# Editing a nanobody against the FAD assembly factor SdhE

The surface covered by this nanobody brought together three stretches of SdhE, an FAD assembly factor from Candidatus Pelagibacteraceae. An early helix presented a lysine, a glutamate and a leucine, a later helix ended in hydrophobic residues before turning into a loop, and the C-terminal end of the chain completed the site. All structures and binding effects described here were computed, and none was measured.

Target sequence: MNNTDFIKKLIFRSSHRGTKEMDLVLGGYFKKNYNTLSDKELVEFEKLLDFSDKILTDYFVMNKTNANVNGFEIVKKIKNYLEGQ

Starting nanobody: DVQLVESGGGLVQAGGSLRVSCAASGRTSSINVMGWFRQAPGKEREFVAAISFIFRSTYYADSVKGRFTISRDSAKNTVYLQMNSLKPEDTAVYYCAARAGKSITPVTPASLYNYWGQGTQVTVSS

Here is the predicted structure of the unmutated complex.
């Protein structure tokens, strides 16, 4: 899979999660910022998408702690994006 | 320039129900989230429920999920908290809060809310 196809896949997965919250949080972030991400951060974003919407909503919307989610460096960038919206 | 006024507090027996209201006035078009917090004597103010106008979704603290329902009447700029199956532990001053500005999440920290009502007492007798 070339890099363009990988980016297209991540845009789709982040924007078609079945909840408006996660589409706006994850899809909104990635569509605007994917060009600024390192290869490591792109892989982290892919792994972040493997979490359920319940876990991610609890983390990003309900401010519940989760060590597995918090361990991704890209999460700080997503939080900054959400605060600036 | 936003004012929040709570009403509907009172005394109710355990197992009973009560509905509190929060009317918003002033420059309300910038409000993106409204919520309810509560504070019992000697305790910190805690999150109860929120309704996001951006996500069009409702959120609840685990301690009230399934018993409390937050709703909005946009025509009246009013948010309600329907409290069912009340317990003595629900006794507190209930505060309405509103959040303006660009921040979307999270919804639970009280420090992120710009506007607060005066509070309304809810007392649940055993």
């Amino acid at each position: 899979m070339n890099n363009t196809d990988f980016i297209k896949k991540l845009i789709f997965r982040s924007s078609h999660r079945g909840t408006k919250e996660m589409d706006l949080v994850l899809g909104g972030y990635f569509k605007k910022n994917y060009n600024t991400l390192s290869d490591k951060e792109l892989v982290e974003f892919e792994k972040l998408l493997d979490f359920s919407d319940k876990i991610l909503t609890d983390y990003f919307v309900m401010n519940k702690t989760n060590a597995n989610v918090n361990g991704f460096e890209i999460v700080k960038k997503i939080k900054n994006y959400l605060e600036g919206q | 320039d936003v004012q929040l006024v709570e009403s509907g507090g009172g005394l109710v027996q355990a197992g009973g129900s009560l509905r509190v209201s929060c009317a918003a006035s002033g420059r309300t078009s910038s409000i993106n989230v409204m919520g309810w917090f509560r504070q019992a004597p000697g305790k910190e103010r805690e999150f109860v429920a929120a309704i996001s106008f951006i996500f069009r979704s409702t959120y609840y603290a685990d301690s009230v999920k399934g018993r409390f329902t937050i709703s909005r009447d946009s025509a009246k700029n009013t948010v309600y908290l329907q409290m069912n199956s009340l317990k003595p532990e629900d006794t507190a001053v209930y505060y309405c809060a509103a959040r303006a500005g660009k921040s979307i999440t999270p919804v639970t920290p009280a420090s992120l809310y710009n506007y607060w009502g005066q509070g309304t007492q809810v007392t649940v007798s055993s």

Numbering is sequential along each chain and follows no antibody scheme.

In the starting model, the binder's CDR2 met the early helix. Ser57 and Tyr59 hydrogen-bonded to target Glu21, Phe55 lay against target Glu21 and Leu24, and Arg56 sat near the like charge of target Lys20. Tyr59 also reached target Val61 and Met62, whose backbone took hydrogen bonds from Val107 and Thr108 of CDR3. Binder Ser103 paired with the main chain of target Gln85, while framework Asp62 formed a salt bridge with target Lys64.

## Candidate 1: I104P

The predicted effect of I104P was that binding became neither stronger nor weaker. This CDR3 isoleucine had only grazed target Leu82 and Gln85, and proline still brushed Leu82, whose backbone gained a hydrogen bond from binder Ser103. There was apparently little packing to lose at this stage. The starting design remained the current lead.

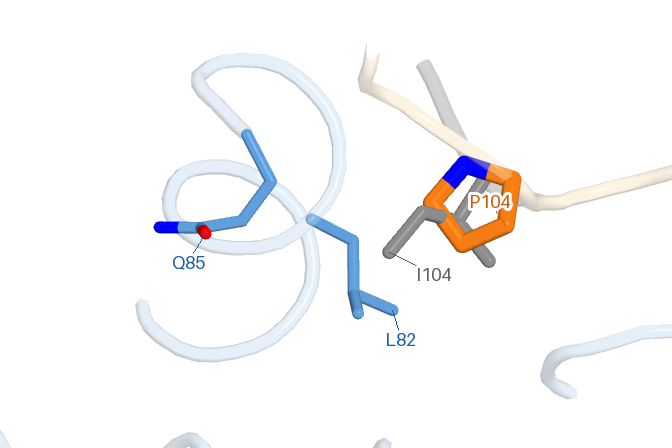
I104P beside target Leu82 and Gln85, with the old side chain in gray, the new one in orange and target residues in blue. These views use one predicted model apiece and draw its polar contacts as dashes; a bond that most other predictions lack is treated as absent in the text.

## Candidate 2: S103G and P106A

With S103G and P106A, affinity was estimated to be higher than that of the current lead. Binder Gly103 kept the main-chain hydrogen bond to target Gln85, which needs no side chain. Where Pro106 had rested on target Asn63, Ala106 rested on Val61. Binder Phe55 also reached Val61, while Thr105 shifted from that valine to target Glu83.

Both edits free the backbone, so CDR3 may have settled more comfortably, though neither can be credited alone. Both were carried forward.

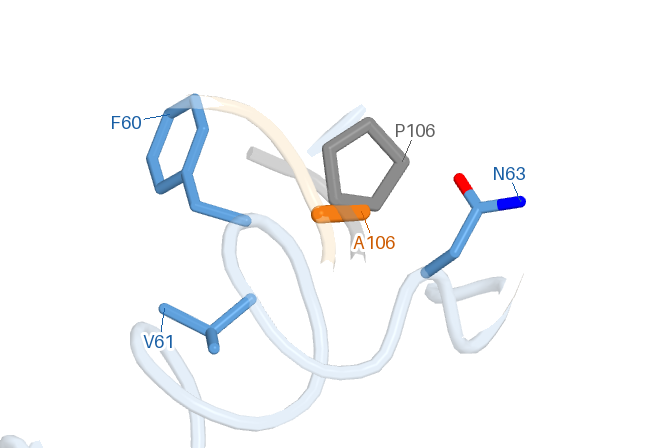
P106A with target Phe60, Val61 and Asn63.

## Candidate 3: L112K

After L112K, predicted binding improved. Leu112 in CDR3 had made no lasting contact with the target, whereas lysine formed a salt bridge with target Glu83. Binder Arg56 also came to lie against target Lys20. The salt bridge is the natural explanation, since a long, positive side chain can engage a carboxylate to which leucine offers nothing. The edit joined the current lead.

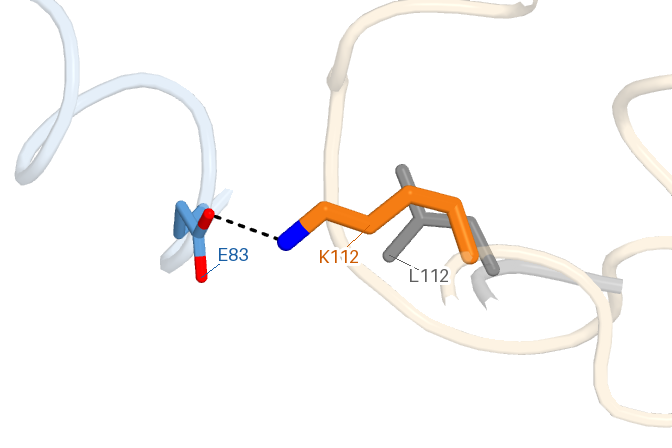
L112K with target Glu83.

## Candidate 4: Y59F and T105S

Together, Y59F and T105S were predicted to weaken affinity. Binder Phe59 kept the ring's packing against target Glu21, Val61 and Met62 but lacked the hydroxyl that had bonded to Glu21. Binder Ser105 only skimmed target Leu82 and Glu83, where threonine had leaned on Glu83. Packing also lapsed between binder Arg56 and target Lys20, and between binder Ile104 and target Gln85.

The missing hydroxyl is a plausible cause, but the edits were not tested separately. Neither was kept.

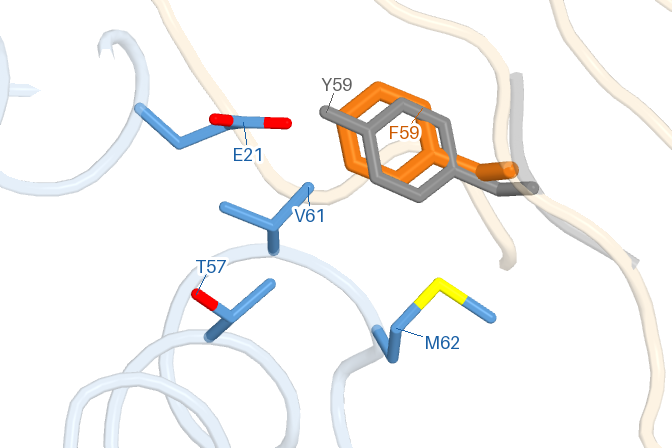
Y59F among target Glu21, Thr57, Val61 and Met62.

## Candidate 5: A110E

The expected effect of A110E was to leave binding about where it stood. Neither alanine nor glutamate at this CDR3 position touched the target consistently, so the added charge probably faced solvent. Binder Arg56 lost its packing against target Lys20 without evident cost. The current lead was retained.

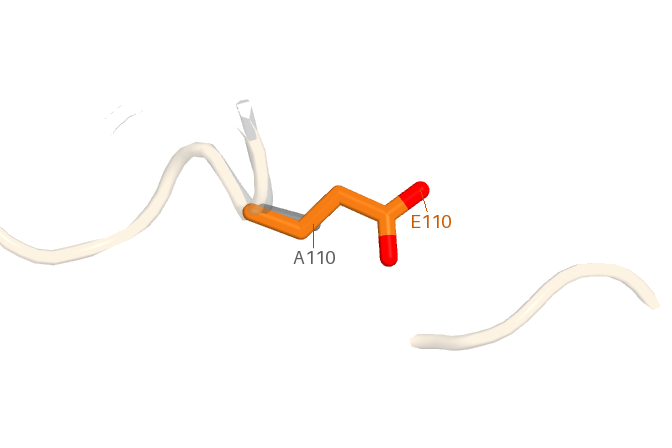
A110E, with no target residue near enough to be drawn.

## Candidate 6: I54A and G103E

The variant carrying I54A and G103E had a far lower estimated affinity than the current lead. Ala54 in CDR2 gave up the isoleucine's glancing contacts with target Lys20 and Leu24. Binder Glu103 lost the main-chain bond to target Gln85 and made only faint contact with Leu82, Glu83 and Gln85. Binder Arg56, Tyr59 and Ala106 also came away from target Lys20, Glu21 and Val61, respectively.

A carboxylate near target Glu83 may have been repelled, or the loop may have needed glycine's flexibility, although I54A could share the blame. Both edits were dropped.

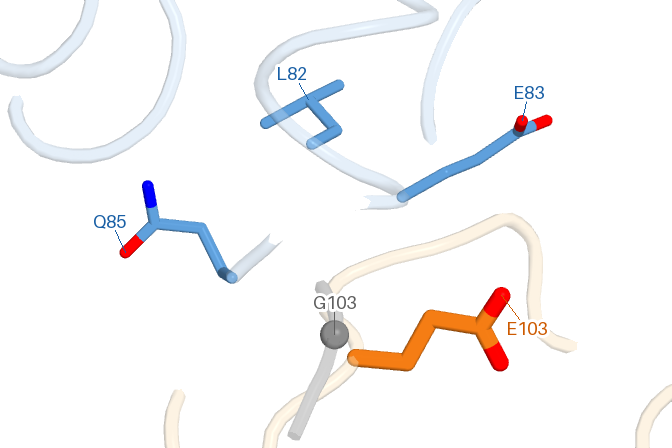
G103E beside target Leu82, Glu83 and Gln85.

## Candidate 7: V107I

Modelled binding was reduced after V107I. Like valine, binder Ile107 lay against target Val61 and paired with its backbone, and it additionally reached target Met62. However, binder Ala106 lost its packing against Val61, as did Arg56 against target Lys20. The extra methylene may have crowded a snug fit, displacing a neighbour as it made a contact of its own. Valine stayed.

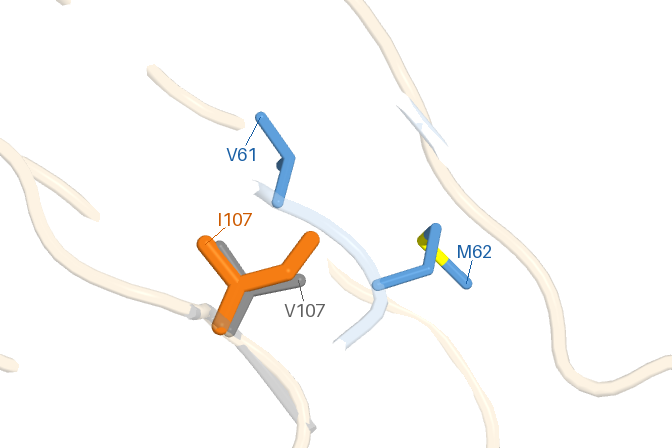
V107I with target Val61 and Met62.

## Candidate 8: P109V

P109V weakened the computed affinity. Both proline and valine at this CDR3 position rested on target Asn63. Nearby, binder Ala106 exchanged its packing against target Val61 for main-chain hydrogen bonds to Phe60 and Val61. These contacts do not readily explain the loss, and one possibility is that proline's ring had helped hold the loop in shape. The edit was set aside.

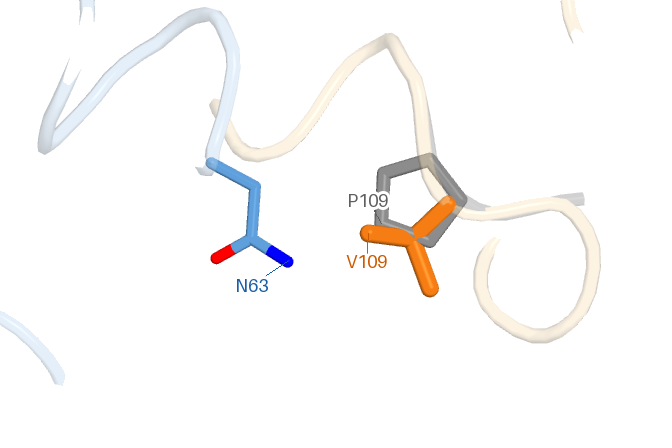
P109V next to target Asn63.

## Candidate 9: F55Y and S57G

The predicted effect of F55Y with S57G was weaker binding. Binder Tyr55 preserved the ring's contacts with target Glu21, Leu24 and Val61, but Gly57 lost the hydrogen bond to Glu21 and had no stable contact left. Binder Ile104 also slipped off target Gln85.

A hydroxyl may have been unwelcome beside those hydrophobic residues, or glycine may have loosened CDR2. The paired edit could not distinguish these readings, and it was not adopted.

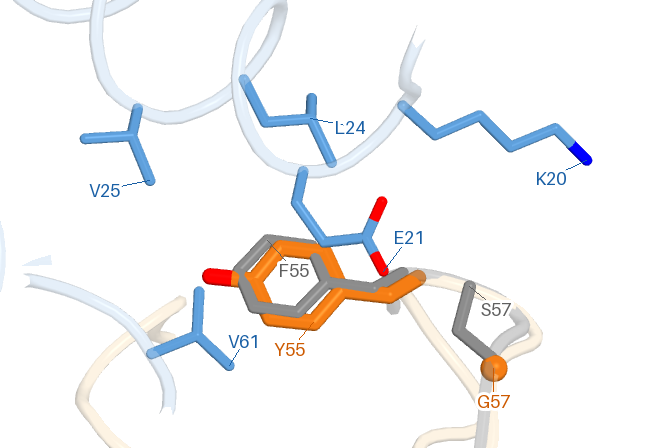
F55Y and S57G with target Lys20, Glu21, Leu24, Val25 and Val61.

## Candidate 10: S57Y

The S57Y variant's affinity was estimated to be far below that of the current lead. Binder Ser57 had hydrogen-bonded to target Glu21, but the tyrosine variant could not be placed reliably, leaving no new contacts to interpret. A large ring probably did not fit where CDR2 approached the helix. Serine was kept.

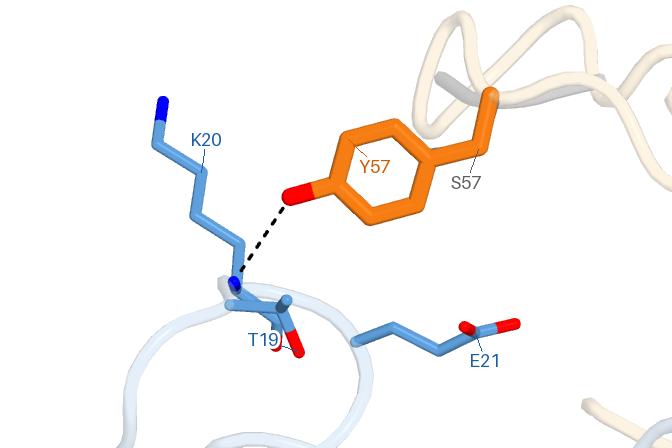
S57Y near target Thr19, Lys20 and Glu21.

## Candidate 11: S57Y and I104S

After S57Y and I104S, predicted binding fell sharply. In the current lead, binder Ser57 bonded to target Glu21, while Ile104 by now packed against target Leu82 and Gln85 and paired with the Leu82 backbone. The variant gave no trustworthy arrangement of the complex. Since S57Y alone had been enough for a large loss, little could be learned about I104S, and neither edit went forward.

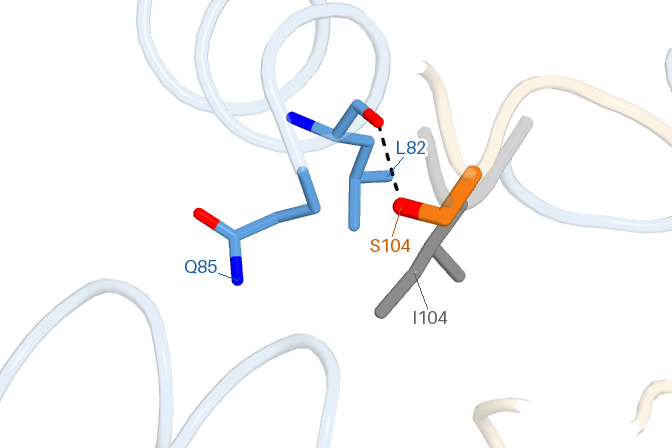
I104S with target Leu82 and Gln85.

## Candidate 12: Y59D

Y59D was predicted to weaken affinity greatly. Binder Tyr59 had bridged the helices, bonding to target Glu21 while its ring lay against Glu21, Val61 and Met62. The variant's placement was too uncertain to read. Presumably aspartate was too short and polar to cover the hydrophobic residues, and it would also bring negative charge toward Glu21. The current lead stood.

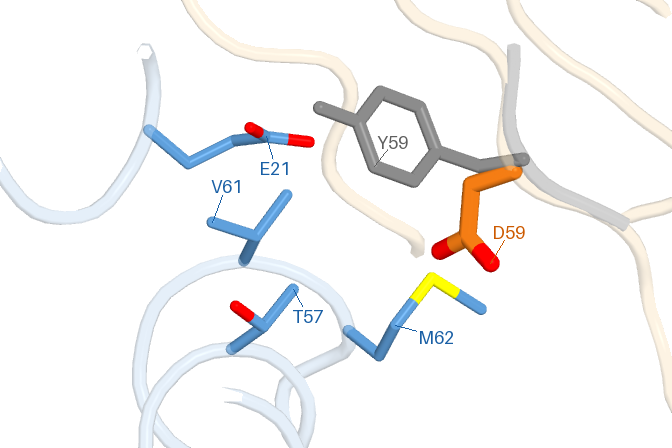
Y59D, with the variant laid onto the earlier design's pose, beside target Glu21, Thr57, Val61 and Met62.

## Candidate 13: S57A

The computed effect of S57A was that binding became neither stronger nor weaker. Binder Ala57 merely brushed target Glu21, without serine's hydrogen bond. Binder Tyr59 also lost its packing against Glu21, as did Pro109 against target Asn63.

The serine's bond therefore seemed dispensable. Set beside the tyrosine result, this suggests that small size mattered more at position 57 than the hydroxyl did. With no gain, the edit was not taken up.

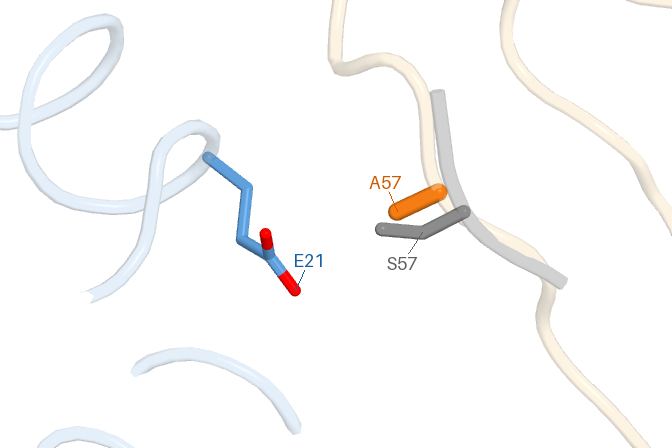
S57A beside target Glu21.

## Candidate 14: T105G

The T105G variant's affinity was estimated to exceed that of the current lead. Binder Thr105 had leaned on target Glu83, whereas glycine only lightly touched target Phe60 and Leu82. In the framework, Lys65 no longer sat close to the like charge of target Lys54.

The thinner local contacts do not account for a gain. Glycine may have let CDR3 relax, and reduced repulsion between the lysines may have helped. This candidate became the current lead.

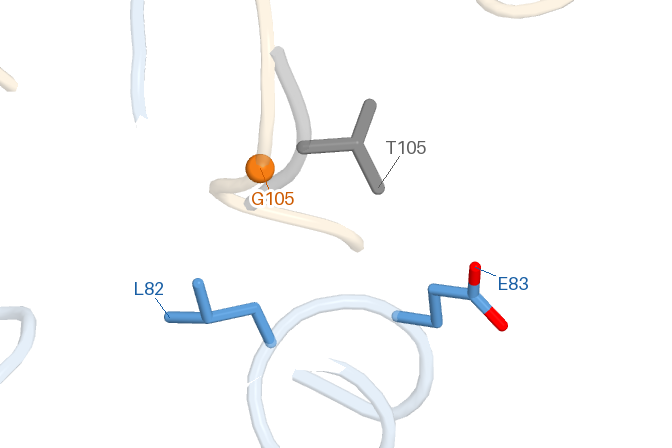
T105G with target Leu82 and Glu83.

## Candidate 15: Y59W

Predicted binding was much reduced after Y59W. Binder Trp59 still covered target Glu21, Val61 and Met62 but made no hydrogen bond to Glu21. Binder Phe55 left target Val61 and met Lys20, while the charge of binder Arg56 moved away from that lysine. The bulkier indole probably disturbed the seating of CDR2 while failing to replace the hydroxyl. Tyrosine was retained.

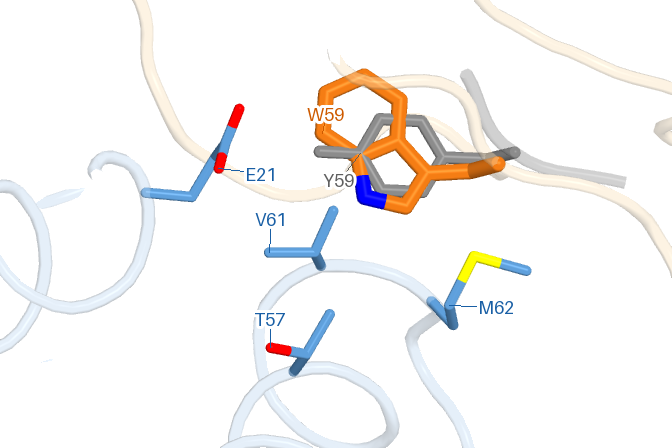
Y59W among target Glu21, Thr57, Val61 and Met62.

## Candidate 16: F55H

F55H greatly weakened the modelled affinity. Binder His55 stayed against target Glu21 and Leu24 but lost the phenylalanine's contact with Val61. The like-charge approach of binder Arg56 to target Lys20 disappeared, while that of binder Lys65 to target Lys54 returned. A smaller, more polar ring was probably a poor match for the surface spanning Leu24 and Val61. The edit was discarded.

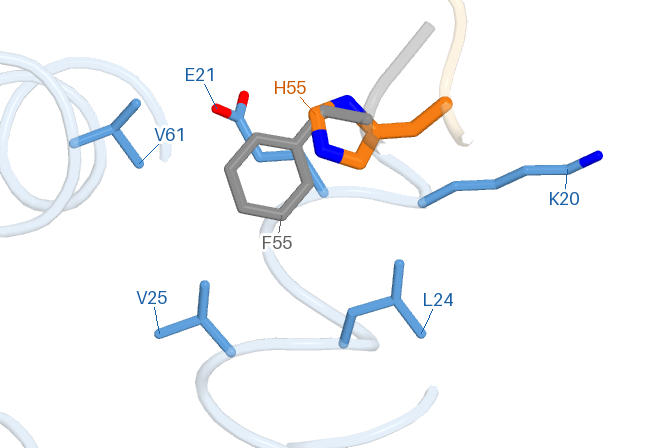
F55H with target Lys20, Glu21, Leu24, Val25 and Val61.

## The final design: S103G, T105G, P106A and L112K

Candidate 14 was the best design overall, with all its changes in CDR3. It was predicted to bind far better than the starting nanobody, although confidence in its modelled interface was only moderate.

Final sequence: DVQLVESGGGLVQAGGSLRVSCAASGRTSSINVMGWFRQAPGKEREFVAAISFIFRSTYYADSVKGRFTISRDSAKNTVYLQMNSLKPEDTAVYYCAARAGKGIGAVTPASKYNYWGQGTQVTVSS

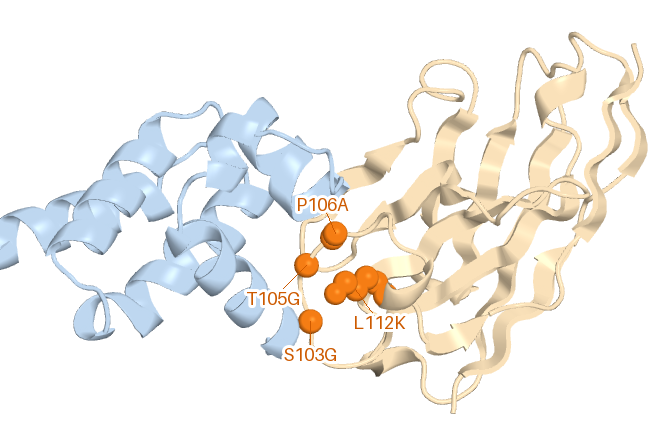
The whole final complex, with the target in pale blue, the binder in pale orange and side chains that differ from the start as orange spheres.

## What SdhE wants from a binder

In CDR2, the predictions favor aromatic residues that span the target's helices. Binder position 55 suits phenylalanine, lying across target Glu21, Leu24 and Val61. Position 59 suits tyrosine, which covers target Val61 and Met62 while bonding to Glu21. Position 57 appears to need a small side chain, with serine and alanine about equal.

In CDR3, they favor main-chain pairing, from binder Gly103 to target Gln85, Ile104 to Leu82, and Val107 to Val61. Glycine at 105 and the combination of Gly103 with Ala106 are preferred, perhaps because they let the loop settle, as is a lysine at 112 that reaches target Glu83. The contacts of binder Thr108 with target Met62 and binder Asp62 with target Lys64 persisted but were never tested by an edit.

The predictions argue most strongly against histidine at binder position 55, a bulky ring at 57, and aspartate or tryptophan at 59. They also disfavor enlarging Val107 to isoleucine or replacing Pro109 with valine. Glutamate at 103, beside the target's acidic C-terminal end, is suspect too, though it was seen only alongside another edit.